Shaping a minibinder for a carboxymuconolactone decarboxylase-like protein

The target is a bacterial protein containing a carboxymuconolactone decarboxylase-like domain. Its site is built from helices and loops, and offers a mixture of nonpolar side chains, charged groups and exposed backbone.

Target sequence: MARIPIATRESVPEAQRAVFDEMVQGLGAVPQYGPGSVMIHVPQAHQWATALNQYLRNDSSLPKKIQELAMLVTARELDCQHIWNAHATSARQAGVPDGVVDHLRDRKDLPELAADEAAVVNYGRELFRTHRVSRGAFQSALEQFGRQGVVELGLIFGNYSMLAVLINSFDTDLPPDRTERLLPV

The binder has 65 residues and meets the target with two helices and the loop that follows them.

Starting sequence: MRKLTRKERREANLREMQEVAAKKIEEFTKKYGGPDSPEFRAAFQNAMSARFGPGFPIKAFLRKR

Here is the predicted structure of the unmutated complex.
Amino acid sequence: MARIPIATRESVPEAQRAVFDEMVQGLGAVPQYGPGSVMIHVPQAHQWATALNQYLRNDSSLPKKIQELAMLVTARELDCQHIWNAHATSARQAGVPDGVVDHLRDRKDLPELAADEAAVVNYGRELFRTHRVSRGAFQSALEQFGRQGVVELGLIFGNYSMLAVLINSFDTDLPPDRTERLLPV
Amino acid sequence: MRKLTRKERREANLREMQEVAAKKIEEFTKKYGGPDSPEFRAAFQNAMSARFGPGFPIKAFLRKR
């Protein structure tokens, strides 16, 4: 159950109401689910977060498979049901093997990974579990994705960590229309 | 091997958004009535923003009045 009410024009900071109006017009309704329902209480911050998210989704040099896998690693490491359920299906559709998705969900030993997949998973797991990335894991990601790609990979991990923090700390509801299994926690 | 340009990646992403939106519009029309219903709009916004990120511009994907 969400810990804050659905935002209204009157509940957001007065100085940010013009941004609220602009965002809600584009959104078509005040967000009721997910991290958007939290961020819209601070419309200016939501607007900037949206711009970063749109760059990473639309303009990143990373292949779609790699973007989705990075999002899944983030969701699994932070126990974020919303992001996991939003992206497990799209990750499969983007070419992440079902065995990888299912074993990642269940914290089981992963099947043999393609080199690009291993680079993402090792990087992310080290980052989230130890708060550092070994020289080897960093070099592997650099070889697979180049300098721009490694920076964008870090931005995806960071962006989806920010979203997961909001989702988890505000207890946002899961979408009622989900088809993927929940993360065991 | 394969190298999609930035333009090609944008076009592929837009096509995916359009395909998913069309499926969700059909599904939620059955459940909640047309896009004028508040329940439809809430469900559609939720589904699209969950998959494509907060701030997804659902208005651009709903049919005109």

Each mutant is made from the best design so far, called the incumbent, and compared with it. All structures and changes in binding described here are computed, and none is measured.

Once leucine stands in place of the binder's Phe28 and phenylalanine in place of Arg51, the predicted interaction is severely undermined. Phe28, in the first helix, only grazes target Asp177. Arg51, in the second, lies against target Ser90, hydrogen bonds to Gln93 and bonds through its backbone to Arg57. The mutant cannot be placed reliably on the target. Losing the arginine's polar reach is a plausible cause, though the two mutations are not separated. The starting design remains the incumbent.

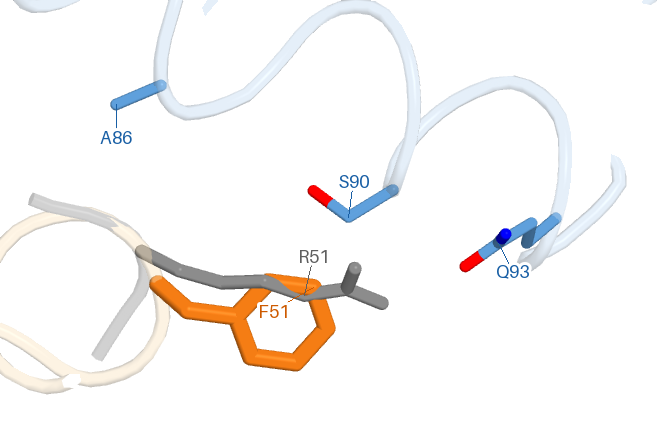
Phenylalanine in place of Arg51 near target Ala86, Ser90 and Gln93, with the old side chain gray, the new one orange and target residues blue. The close-ups each come from a single predicted structure, whose polar contacts are dashed; the discussion ignores those that don't recur across predictions.

It seems from the prediction that the mutant with arginine in place of Pro54 and serine in place of Gly55 binds far less strongly than the incumbent. In the binder's loop, Pro54 rests on target Met39 and Leu163, while Gly55 skims Leu27, His46 and Thr50. No dependable complex emerges for the mutant, which is dropped. A charge probably suits this nonpolar patch poorly, and serine may also restrict a turn that glycine allows.

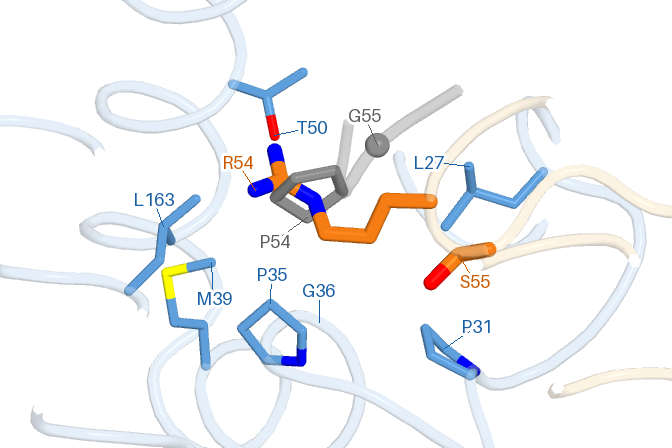
Arginine in place of Pro54 and serine in place of Gly55, with target Leu27, Met39, Thr50 and Leu163.

Putting lysine in place of Glu27 and valine in place of Ala42 improves predicted binding. Glu27, in the first helix, holds a negative charge near target Asp177, and lysine turns that repulsion into a salt bridge. In the second helix, valine packs against target Gln32, which alanine hardly reaches. Either change or both could account for the gain, and both pass into the new incumbent.

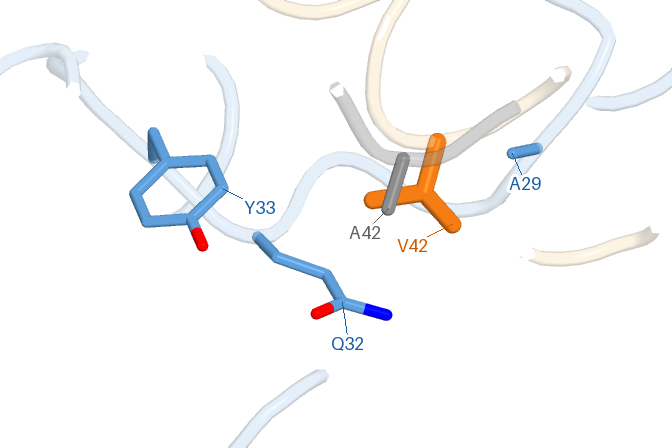
Valine in place of Ala42, with target Ala29, Gln32 and Tyr33.

The mutant with leucine in place of Ala50 and aspartate in place of Gly53 shows poorer predicted binding. Both original residues touch the target only lightly. Leu50, in the second helix, packs against target His82, Ala86 and Pro175. Asp53, in the loop, hydrogen bonds to target Asn53, His87 and Tyr160 and pairs with Arg57. However, binder Arg51 loses its backbone bond to Arg57 and its packing against Ser90. The new contacts may not repay that disturbance, or the cost of stripping water from a carboxylate. The incumbent stays.

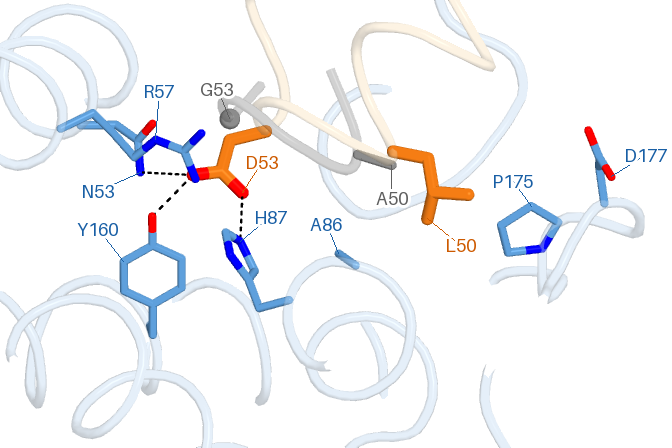
Aspartate in place of Gly53 and leucine in place of Ala50, with target Asn53, Arg57, Ala86, His87, Tyr160 and Pro175.

Once histidine is put in place of Arg10 and alanine in place of Arg41, the modelled interaction is undermined. Arg10, in the first helix, forms a salt bridge with target Asp59, whereas the shorter, mostly neutral histidine merely brushes it. Position 41, in the second helix, has only slight contact with target Gly28 and Ala29 either way. The lost bridge is the likelier cause, despite hydrogen bonds gained elsewhere, and neither mutation is kept.

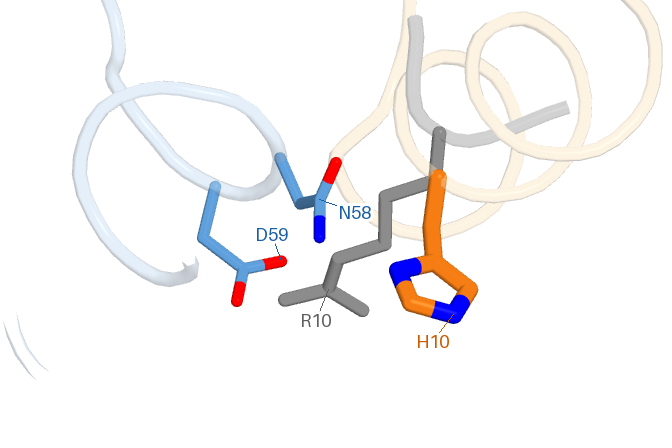
Histidine in place of Arg10, with target Asn58 and Asp59.

The mutant with lysine in place of Arg9 and alanine in place of Glu16 seems, as modelled, to bind less strongly than the incumbent. In the first helix, Arg9 hydrogen bonds to the backbone of target Ser60, and Glu16 pairs with target Lys64. Alanine cannot form that pair, and lysine lacks arginine's broad hydrogen-bonding head. Either might matter, but the mutant's position on the target is too uncertain to tell. It is set aside.

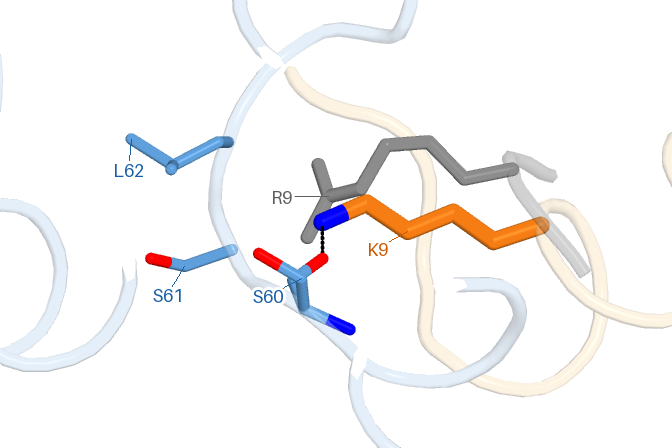
Lysine in place of Arg9, with target Ser60, Ser61 and Leu62.

Putting isoleucine in place of Pro54 and threonine in place of Lys59 improves computed binding. Within the loop, isoleucine gives up proline's backbone bond to target Thr50, but keeps the packing against Met39 and Leu163 and extends it to Ala49 and Asn53. Thr59 retains the backbone pairing with target Gly26 and adds side-chain hydrogen bonds to the backbone of Gln25 and Gly26. Fuller nonpolar packing and a better-anchored loop may each contribute. This mutant becomes the incumbent.

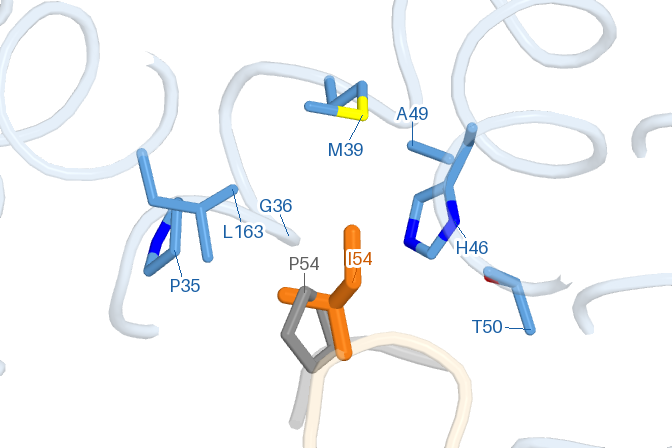
Isoleucine in place of Pro54, with target Met39, Ala49, Thr50 and Leu163.

The mutant with asparagine in place of Gln45 and leucine in place of Ile58 shows much poorer predicted binding. Gln45, in the second helix, bonds to the backbone of target Leu27 and Ala29 and lies against Pro31. Asparagine, one carbon shorter, keeps only the Leu27 bond. In the loop, Leu58 holds on to target Gly26 and Leu27 but loses the packing against Gly28. Binder Arg10 and Asn13 lose contacts too. Length or branching appears to matter here even when the chemistry is conserved, and the incumbent stands.

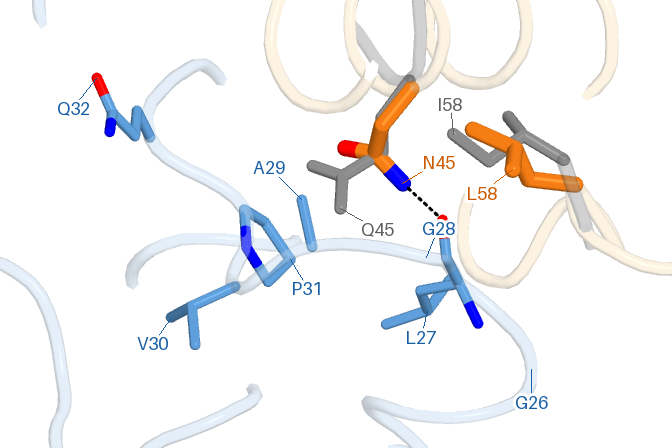
Asparagine in place of Gln45 and leucine in place of Ile58, with the target stretch from Gly26 to Gln32.

With phenylalanine in place of Arg9 and glutamine in place of Glu16, the predicted interaction is undermined. The aromatic ring cannot supply arginine's hydrogen bond to target Ser60 and finds little packing in exchange. Neutral glutamine stays near target Lys64 but forms no salt bridge. As with the earlier mutant at these first-helix positions, the result suggests that at least one original polar contact is valuable. Both original residues stay.

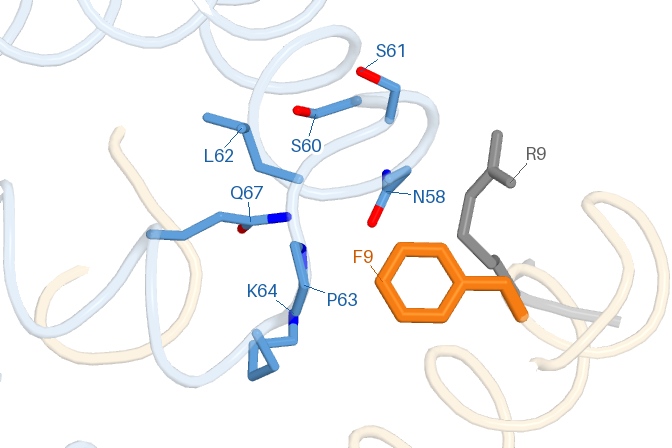
Phenylalanine in place of Arg9, with target Ser60, Leu62, Lys64 and Gln67.

It seems from the model that the mutant with leucine in place of Asn13 and tryptophan in place of Asn46 binds less strongly than the incumbent. Asn13, in the first helix, bonds to target Lys64 and the backbone of Arg57 and Asn58, while leucine only leans on Asn58. In the second helix, tryptophan adds target His82 to the existing packing against Tyr33 and Pro175. The salt bridge from binder Glu16 also disappears. Lost polar contacts, excess bulk or both may be responsible, and the mutant is discarded.

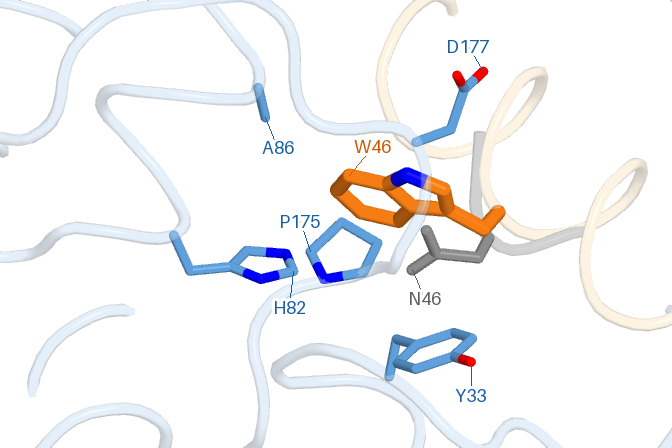
Tryptophan in place of Asn46, with target Tyr33, His82 and Pro175.

Putting glycine in place of Asn46 and valine in place of Ala47 improves predicted binding. Glycine largely gives up the packing against target Tyr33 and Pro175, while its neighbour in the second helix, previously without a lasting contact, now rests on target Pro176. Binder Lys24 also settles against target Asp177. Valine's nonpolar fit to the proline ring may help, and glycine may let the helix sit differently, but their shares are unknown. Both join the incumbent.

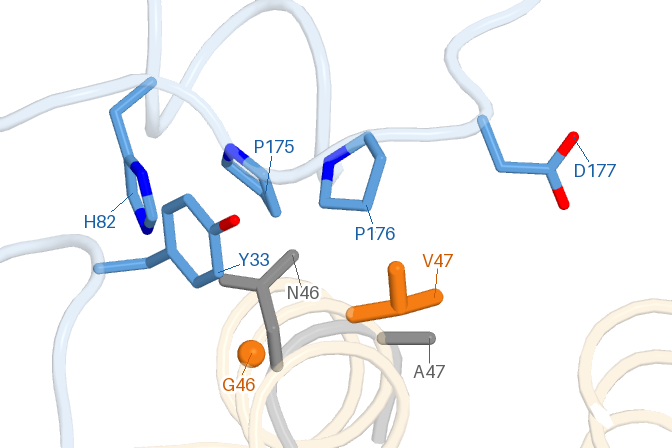
Glycine in place of Asn46 and valine in place of Ala47, with target Tyr33, Pro175, Pro176 and Asp177.

The mutant with serine in place of Thr29 and valine in place of Ile58 shows essentially unchanged predicted binding. Position 29, in the first helix, makes no consistent target contact in either form. In the loop, valine preserves the backbone bond to target Gly26 and the packing against Leu27 and Gly28, perhaps because it branches close to the backbone as isoleucine does. The incumbent is retained.

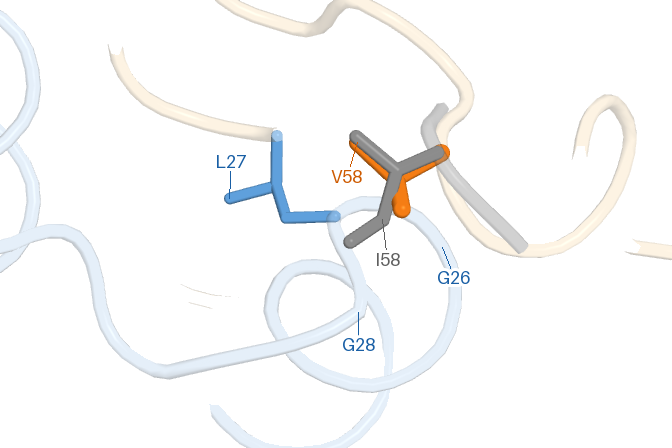
Valine in place of Ile58, with target Gly26, Leu27 and Gly28.

Once alanine is put in place of Glu11 and valine in place of Ile58, the computed interaction is preserved at about the incumbent's level. Neither glutamate nor alanine at position 11 in the first helix engages the target steadily, and valine again reproduces isoleucine's contacts. A few contacts shift elsewhere with no clear net effect, and neither mutation is adopted.

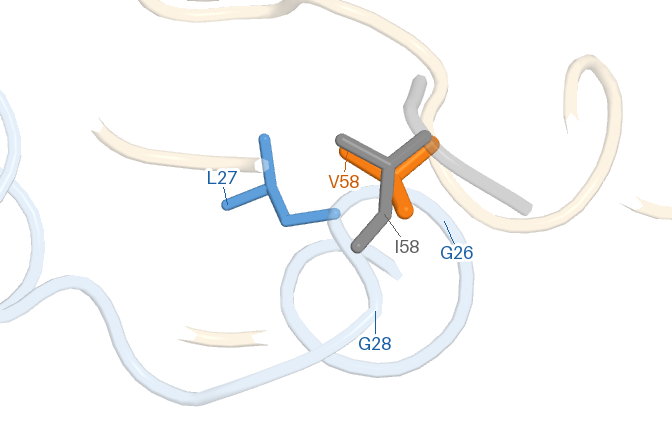
Valine in place of Ile58 beside the target stretch from Gly26 to Gly28.

The mutant with alanine in place of Glu19 and leucine in place of Lys24 seems, by prediction, to bind far less strongly than the incumbent. Both positions are in the first helix, where Glu19 has no regular target partner. Lys24 lies against target Asp177 and forms a salt bridge with it, whereas leucine scarcely reaches it. Binder Arg9 and Arg51 also lose contacts. The missing charge pair is the most direct explanation, although an indirect role for Glu19 cannot be excluded. The incumbent stays.

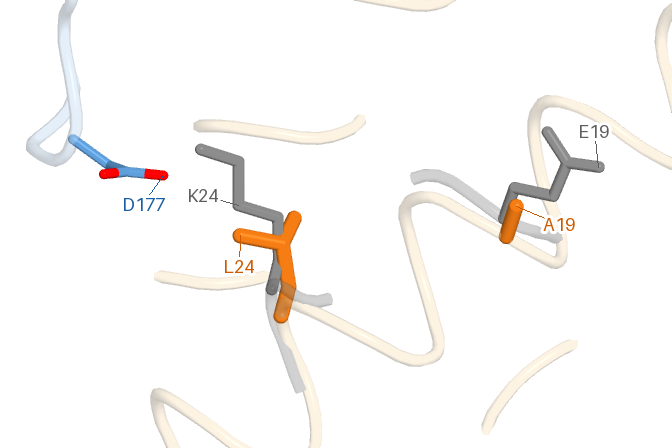
Leucine in place of Lys24 and alanine in place of Glu19, with target Asp177.

Putting valine in place of Ile58 and glutamine in place of the binder's Lys64 has no appreciable effect on predicted binding. Valine once more keeps the contacts with target Gly26, Leu27 and Gly28. Position 64, near the end of the binder's loop, has no stable target contact with either side chain, so its charge appears dispensable. The incumbent is unchanged.

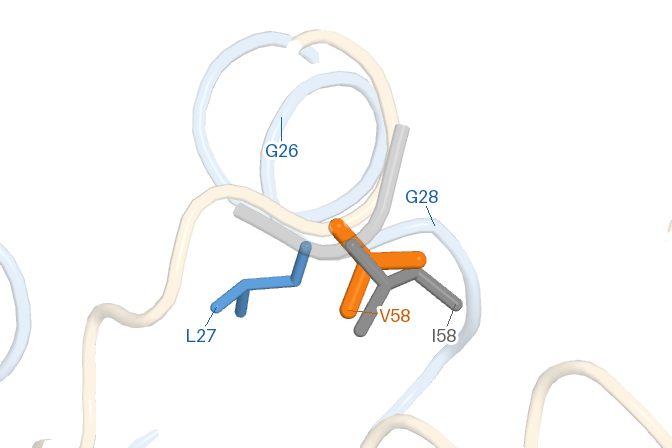
Valine in place of Ile58, shown against target Gly26, Leu27 and Gly28.

The mutant with leucine in place of Glu16 and isoleucine in place of Phe52 shows poorer predicted binding. Leucine removes the first helix's salt bridge to target Lys64. In the second helix, Ile52 gains a backbone bond to target Arg57, which phenylalanine only brushes, but neighbouring binder Arg51 loses its hold on target Ser90 and Gln93. Either loss could explain the decline, and neither mutation is carried forward.

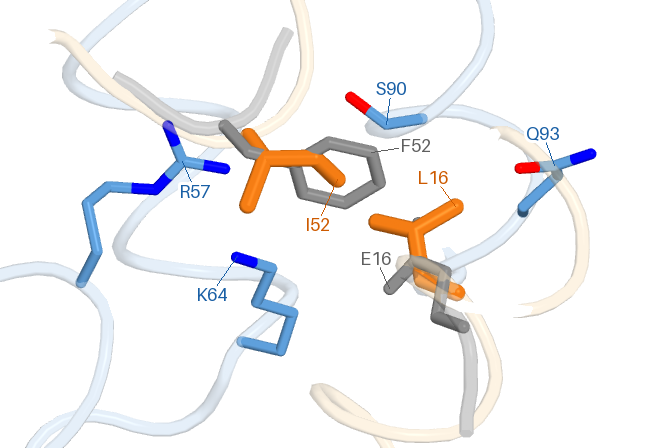
Leucine in place of Glu16 and isoleucine in place of Phe52, with target Arg57, Lys64, Ser90 and Gln93.

The best design overall therefore carries Lys27, Val42, Gly46, Val47, Ile54 and Thr59. It is predicted to bind far better than the starting design, and its interface is modelled with confidence.

Final sequence: MRKLTRKERREANLREMQEVAAKKIEKFTKKYGGPDSPEFRVAFQGVMSARFGIGFPITAFLRKR

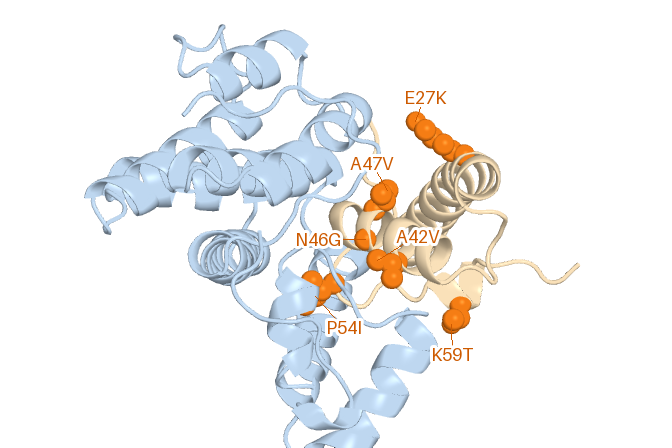
The whole final complex, with the target pale blue, the binder pale orange and the side chains that differ from the start as orange spheres.

The predictions favor a first helix whose charges complement the target: Lys24 and Lys27 at target Asp177, Arg6 and Arg10 at target Asp59, and Glu16 at target Lys64, with binder Arg9 and Asn13 hydrogen bonding to target backbone. In the second helix they favor Val42 against target Gln32 and Tyr33, Gly46 with Val47 beside target Pro176, and the long polar side chains of Gln45 and Arg51. In the loop they favor nonpolar Ile54 on target Met39, Ala49 and Leu163, isoleucine or valine at 58, and Thr59 bonding to target Gly26.

Since the mutations come in pairs, these individual preferences are inferences. With that caution, the predictions argue against an acid facing target Asp177, charges at binder positions 53 and 54, shortening Gln45 while changing the branching at 58, and trading the salt bridges or hydrogen bonds of polar side chains for nonpolar bulk.